# Designing a minibinder against a DUF1572 protein

The starting design is a 77-residue minibinder that rests two of its helices against a DUF1572 domain-containing protein from Chitinophagaceae. All structures and binding effects here are computed, and only experiments could confirm them.

Target sequence: MSTEQLYLDSIRRQFNAYKTLGDHCLQQLTEEEINRSPASGSNSIAIIVQHMHGNLMSRFTNFLTEDGEKPWRQRDLEFTAARLLQPADLLQLWNEGWACLFTTLDSLQPTDLTKTVTIRTEPHAALDAINRQLAHHSSHVGQIILLTKMYKAENWQSLSIPRGQSRSFNEKMGQKT

Starting design: GEKELEKYLDKLIKDYRKANGSDVKLSDETKKLILKLMKLFNDDDVDFKAAIKGDPEEVAKANIFIKLAIGVLTGDN

Modelled complex:
Amino acid sequence: MSTEQLYLDSIRRQFNAYKTLGDHCLQQLTEEEINRSPASGSNSIAIIVQHMHGNLMSRFTNFLTEDGEKPWRQRDLEFTAARLLQPADLLQLWNEGWACLFTTLDSLQPTDLTKTVTIRTEPHAALDAINRQLAHHSSHVGQIILLTKMYKAENWQSLSIPRGQSRSFNEKMGQKT
Amino acid sequence: GEKELEKYLDKLIKDYRKANGSDVKLSDETKKLILKLMKLFNDDDVDFKAAIKGDPEEVAKANIFIKLAIGVLTGDN
Repeated sequence: MSTEQLYLDSIRRQFNAYKTLGDHCLQQLTEEEINRSPASGSNSIAIIVQHMHGNLMSRFTNFLTEDGEKPWRQRDLEFTAARLLQPADLLQLWNEGWACLFTTLDSLQPTDLTKTVTIRTEPHAALDAINRQLAHHSSHVGQIILLTKMYKAENWQSLSIPRGQSRSFNEKMGQKT
Repeated sequence: GEKELEKYLDKLIKDYRKANGSDVKLSDETKKLILKLMKLFNDDDVDFKAAIKGDPEEVAKANIFIKLAIGVLTGDN
């Protein structure tokens, strides 16, 4: 197996791992939680997903043949959600962006990794452009995890939890429902 | 306890500013949210006690944590 094929196999696994972590977060969030701004000026989970979607579609549509910053991308609108999204709408954006990425990765040959692509006219090896995307989206998945844990702890903290008994808390919640 | 985490939060913010060339200013509201996140992530995701004592793996995790928290809570895209 070539180094290039090892890379393609590895990067596909890494992206899938981060998508899976995000899937688990989004599946448990309510409409209110996905649209919540936790502090003045903060991003909501809906905004993070809109941004990830716009970025994924822009970078990976015609990855080898078009600039990674598409003229049709409305980046500023990714950060100005004017309406409340439903969880199903958010999952549709999430899955569409990731599908664009995985379809692209599945189409690549090992010899494509050394080809030159551009992002805002700046040249990159295709391999480097893909690596930059892993760093970008793993960071945003980390932010989704941070917010999800915060929101679920707030809901959980509205219940009385004895100190030093966090393991038994899960058992008590299953019994009290 | 919490005072130790608050002191470490101040260090994490200072180190973030230096590492990123940032003059980011965090409101008291934002600092309180980050402290809440530190408590929630403590022991399960980041061992902040070990990070305070200089464990290199936990220091690295704490620096990743603060970067993610500041980014999302200040709308830094």

The binder's helices 2 and 4 lie along a target helix. From helix 2, L37, L40 and F41 cover the target's L146, K149, M150 and A153. On either side, the binder's K36 and D45 form salt bridges with the target's E154 and K149. Helix 4 sets F65, L68 and V72 against the target's S139 to L147 stretch, while the binder's tail hydrogen-bonds to the target loop running from P38 to N43.

Each round edits the current lead, the best design so far, and is compared with it.

## 1. What does L73K+N77A do?

The pair is predicted to bind far more weakly, so the starting design stays. L73 packs on the target's P38, while N77 hydrogen-bonds to the target's N43 and touches F79. Lysine brings charge to a nonpolar contact, and alanine cannot make a side-chain hydrogen bond. Either could matter, but the variant has no reliable placement to inspect.

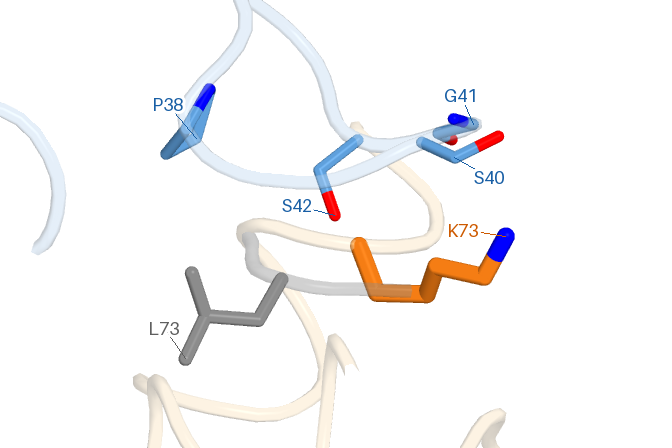
L73K near the target's P38, S40, G41 and S42, with the old side chain gray, the new one orange and target residues blue. Only one of the repeated predictions is pictured each time, with dashes for its possible hydrogen bonds; a bond that most other predictions lack is treated as absent in the text.

## 2. How does L40I fare?

Predicted binding improves, and this becomes the current lead. Leucine packs on the target's K149 and A153, with a backbone hydrogen bond to K149. Isoleucine loses that bond but keeps the packing and adds M150. Its branch sits closer to the backbone, which probably fits this nonpolar patch better.

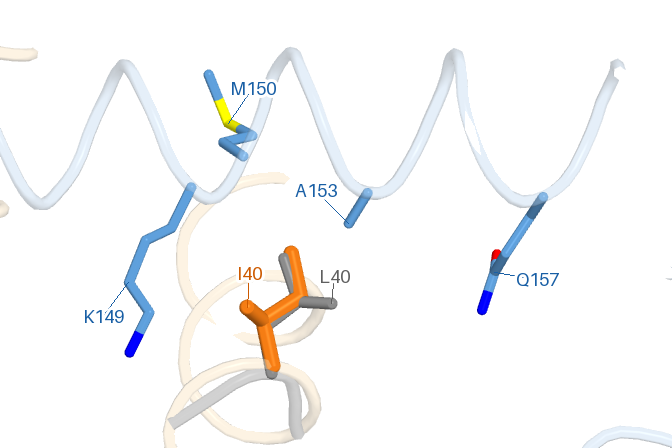
L40I beside the target's K149, M150 and A153.

## 3. What follows from L37V+D45L+V72L+N77W?

Predicted binding is greatly reduced, and the edits are dropped. Valine shortens the side chain covering the target's L146 and M150, and leucine at 45 cannot form a salt bridge with K149. The other edits add bulk where V72 meets the target's Q143 and L147 and where N77 meets F79. Without a dependable modelled complex, no single cause stands out.

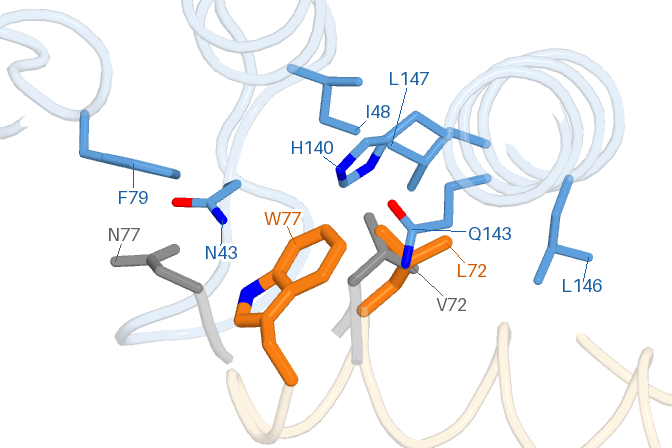
V72L and N77W among the target's N43, F79, Q143 and L147.

## 4. What happens with V72F+G75S?

This variant scores far below the current lead and is set aside. In the lead, the backbones of V72 and G75 hydrogen-bond to the target's N43 and G41. A large ring might crowd that junction, or serine might restrict a turn that glycine allows. Both are guesses, since the variant's position on the target is uncertain.

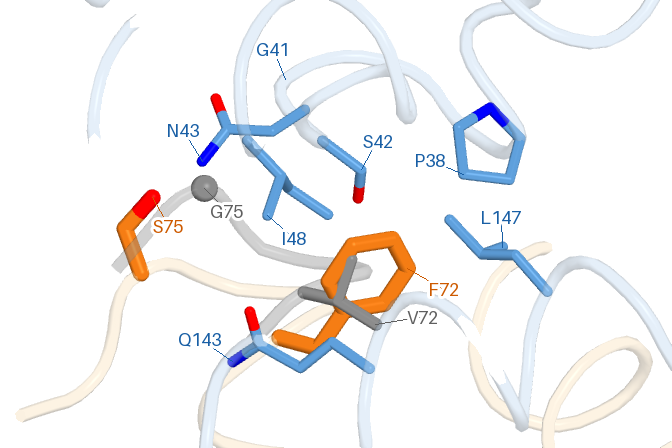
V72F and G75S near the target's G41, N43, Q143 and L147.

## 5. What is the effect of F65W?

This single edit is predicted to diminish binding sharply, so F65 stays. Both rings pack on the target's L146, and the contacts therefore do not explain the drop. Tryptophan may be too large for the space on this part of helix 4.

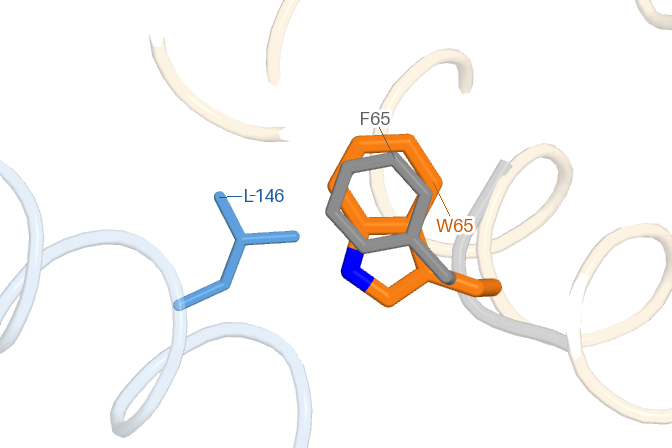
F65W next to the target's L146.

## 6. How does L37F+F41Y+D45E+N77I compare?

It is predicted to bind more weakly and is not kept. F37 and Y41 retain their predecessors' partners among the target's L146, K149 and M150. E45 preserves the salt bridge and also packs on K149, while I77 reaches the target's H51 as well as F79. Elsewhere, the binder's L33 loses touch with the target's P38. The added contacts evidently do not guarantee a better fit.

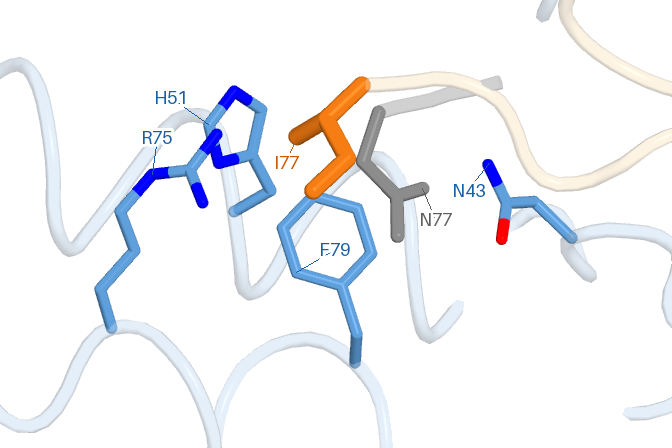
N77I with the target's N43, H51, R75 and F79.

## 7. What comes of D76E?

Predicted binding is essentially unchanged, and the current lead keeps D76. That aspartate has no consistent partner on the target. Glutamate carries the same charge on a longer chain, and the variant gains a backbone hydrogen bond to the target's N43, apparently to little effect.

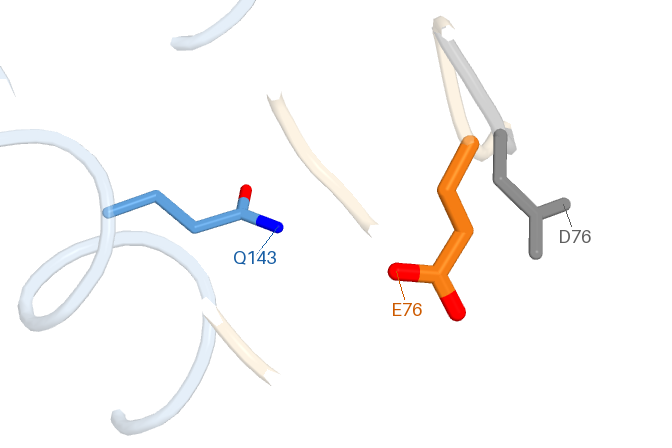
D76E with the target's Q143.

## 8. What does I40R do?

The edit is predicted to make binding much weaker, so I40 remains. Arginine still touches the target's A153 but gives up the packing on K149 and M150, and it puts a positive charge near that of K149. Repulsion and lost packing probably both contribute, consistent with leucine and isoleucine faring better here.

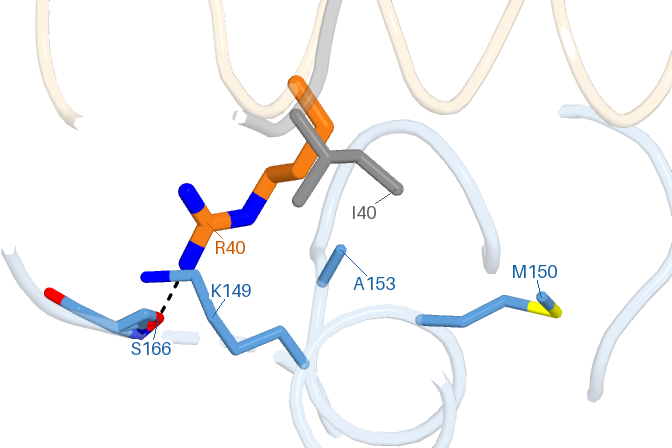
I40R facing the target's K149, M150 and A153.

## 9. Where does F41W+L73P lead?

The pair scores far below the current lead and is discarded. F41 lies on the target's L146 and K149, where tryptophan would need more room. Proline replaces the leucine resting on the target's P38 and could distort the end of helix 4. No trustworthy bound arrangement emerges to test either idea.

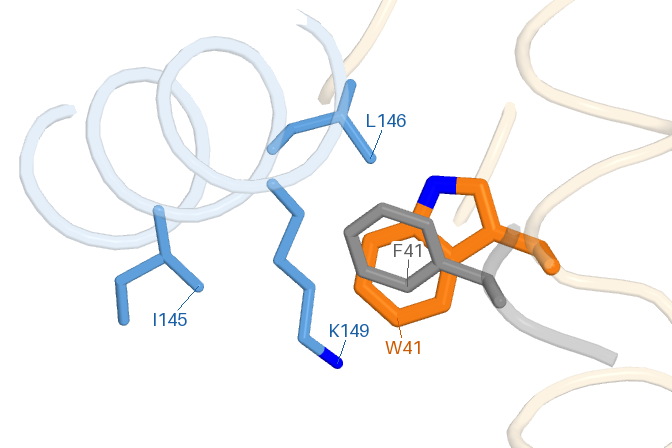
F41W near the target's I145, L146 and K149.

## 10. What about G21K+D44E+N63R+I64N?

Together these edits are predicted to boost binding, and all enter the current lead. None of the original residues holds a lasting target contact. Afterward, only N64 grazes the target, at N170 and M173. The contacts do not explain the gain, which might come from changes in the binder's own fold or surface charge.

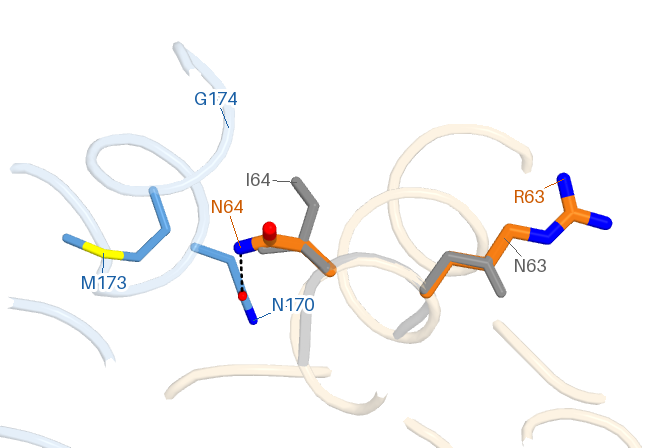
I64N and N63R near the target's N170, M173 and G174, with the old binder laid onto the new pose.

## 11. How does T30I+I66L fare?

The pair is predicted to bind more tightly and is carried forward. Position 30 only brushes the target's A39 before and after, and position 66 has no regular target partner. However, the binder's V72 now packs on the target's N43, and L73 gains a backbone hydrogen bond to S42. The edits may help indirectly by settling helix 4 against that loop.

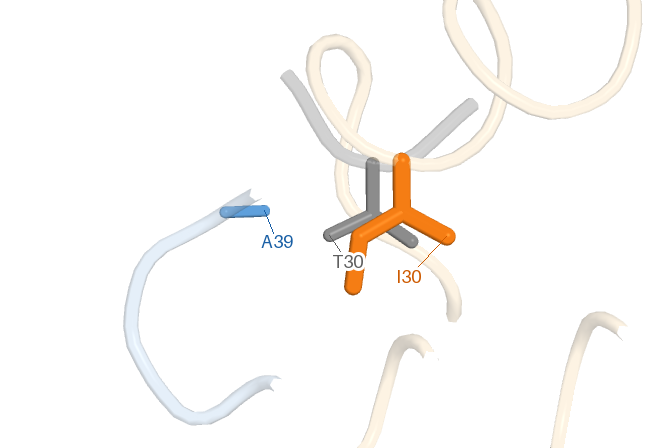
T30I beside the target's A39.

## 12. What results from K39Q+N42Y+L68N+G75L?

Predicted binding falls steeply, and the current lead stands. Binder positions 39 and 42 remain without stable contacts. L68 packs on the target's S139, G142 and Q143 and makes a backbone hydrogen bond to Q143, whereas polar N68 keeps only G142.

L75 packs on the target's G41 and S42, but the binder shifts. Its E29 and L33 leave the target's A39 and P38, and V72 loses its backbone bond to N43. Poorer packing at 68 and added bulk at 75 are both plausible causes.

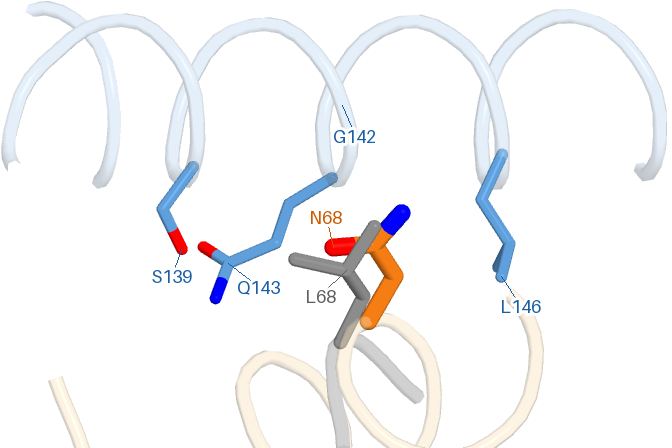
L68N against the target's S139, G142, Q143 and L146.

## 13. What does L37K+K39F+F41L+F65Y do?

The combination is predicted to bind much more weakly and is dropped. K37 keeps the target's M150 but loses L146. L41 only skims K149, where phenylalanine also covers I145 and L146. Y65 still meets L146, and F39 finds no steady partner.

The binder moves, with D45 gaining packing on the target's K149 while I40 loses K149 and M150. Stripping nonpolar cover from L146 is a likely contributor.

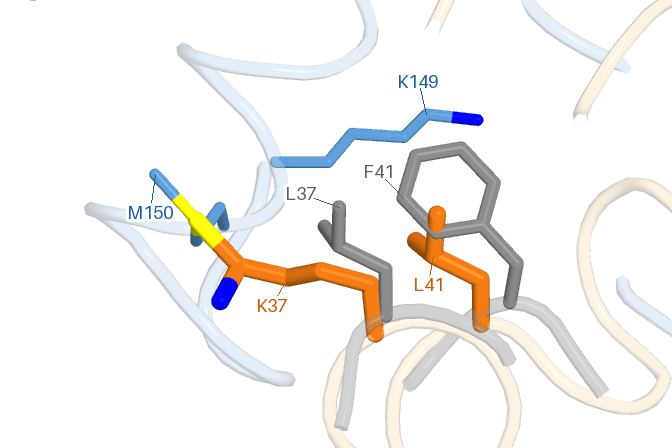
F41L and L37K near the target's K149 and M150, with the old binder laid onto the new pose.

## 14. What is the effect of F41Y?

Predicted binding stays about level, and F41 is retained. Tyrosine keeps the target's L146 and K149 but loses I145, while the binder's E44 gains a salt bridge with K149. The site seems to tolerate the added hydroxyl, which suggests that the other edits drove the decline in round 6.

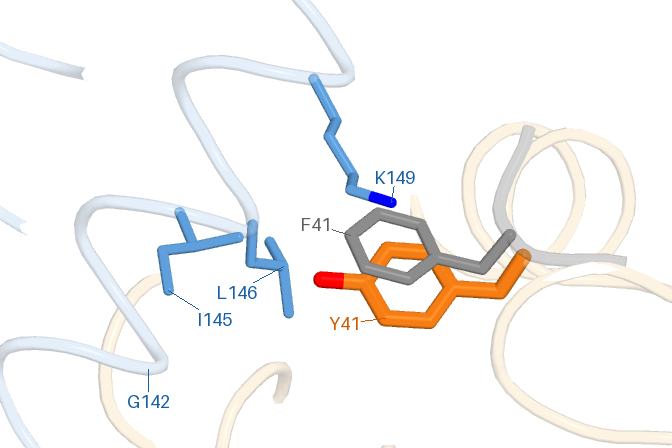
F41Y alongside the target's I145, L146 and K149.

## 15. How does K36R+L37F+N42E+F65W compare?

It scores far below the current lead and is not adopted. R36 keeps the salt bridge with the target's E154 but loses lysine's packing on M150. F37 and W65 keep the same partners, and E42 makes no lasting contact. The binder's I40 loses the target's K149 and M150, perhaps because bulkier residues nearby displace it. Given round 5, F65W could account for much of the drop.

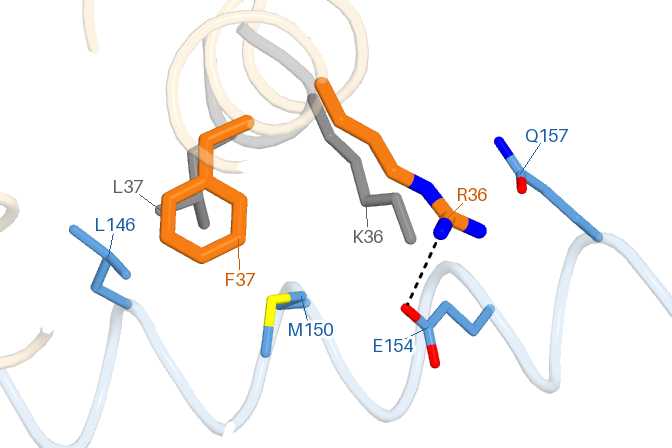
L37F and K36R with the target's L146, M150 and E154.

## What this target wants from a binder

The best design comes from round 11 and carries G21K+T30I+L40I+D44E+N63R+I64N+I66L. It is predicted to bind far more tightly than the start, with a confidently modelled interface.

Final design: GEKELEKYLDKLIKDYRKANKSDVKLSDEIKKLILKLMKIFNDEDVDFKAAIKGDPEEVAKARNFLKLAIGVLTGDN

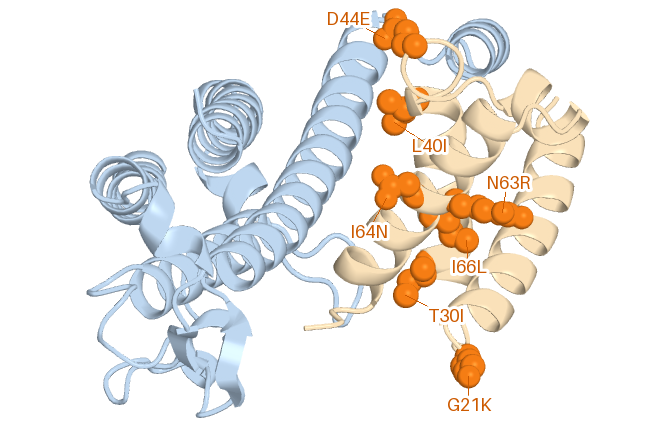
The final complex, with the target pale blue, the binder pale orange and side chains that differ from the start as orange spheres.

The predictions favor closely fitting nonpolar side chains along the target's S139 to A153 helix. Single edits support isoleucine at binder position 40, phenylalanine or tyrosine at 41, and phenylalanine over tryptophan at 65. They argue against arginine at 40, beside the target's K149.

L37, L68, V72 and L73 also appear worth keeping, although they change only alongside other edits. Around this core, the favored design pairs K36 with the target's E154 and an acidic residue at 45 with K149. It holds the target's P38 to N43 loop through E29, L33, the backbones of V72 and L73, and N77, with a small glycine at 75.

Combinations that add bulk or charge to the packed face are predicted to bind more weakly, while edits at its margins or away from it can improve predicted binding.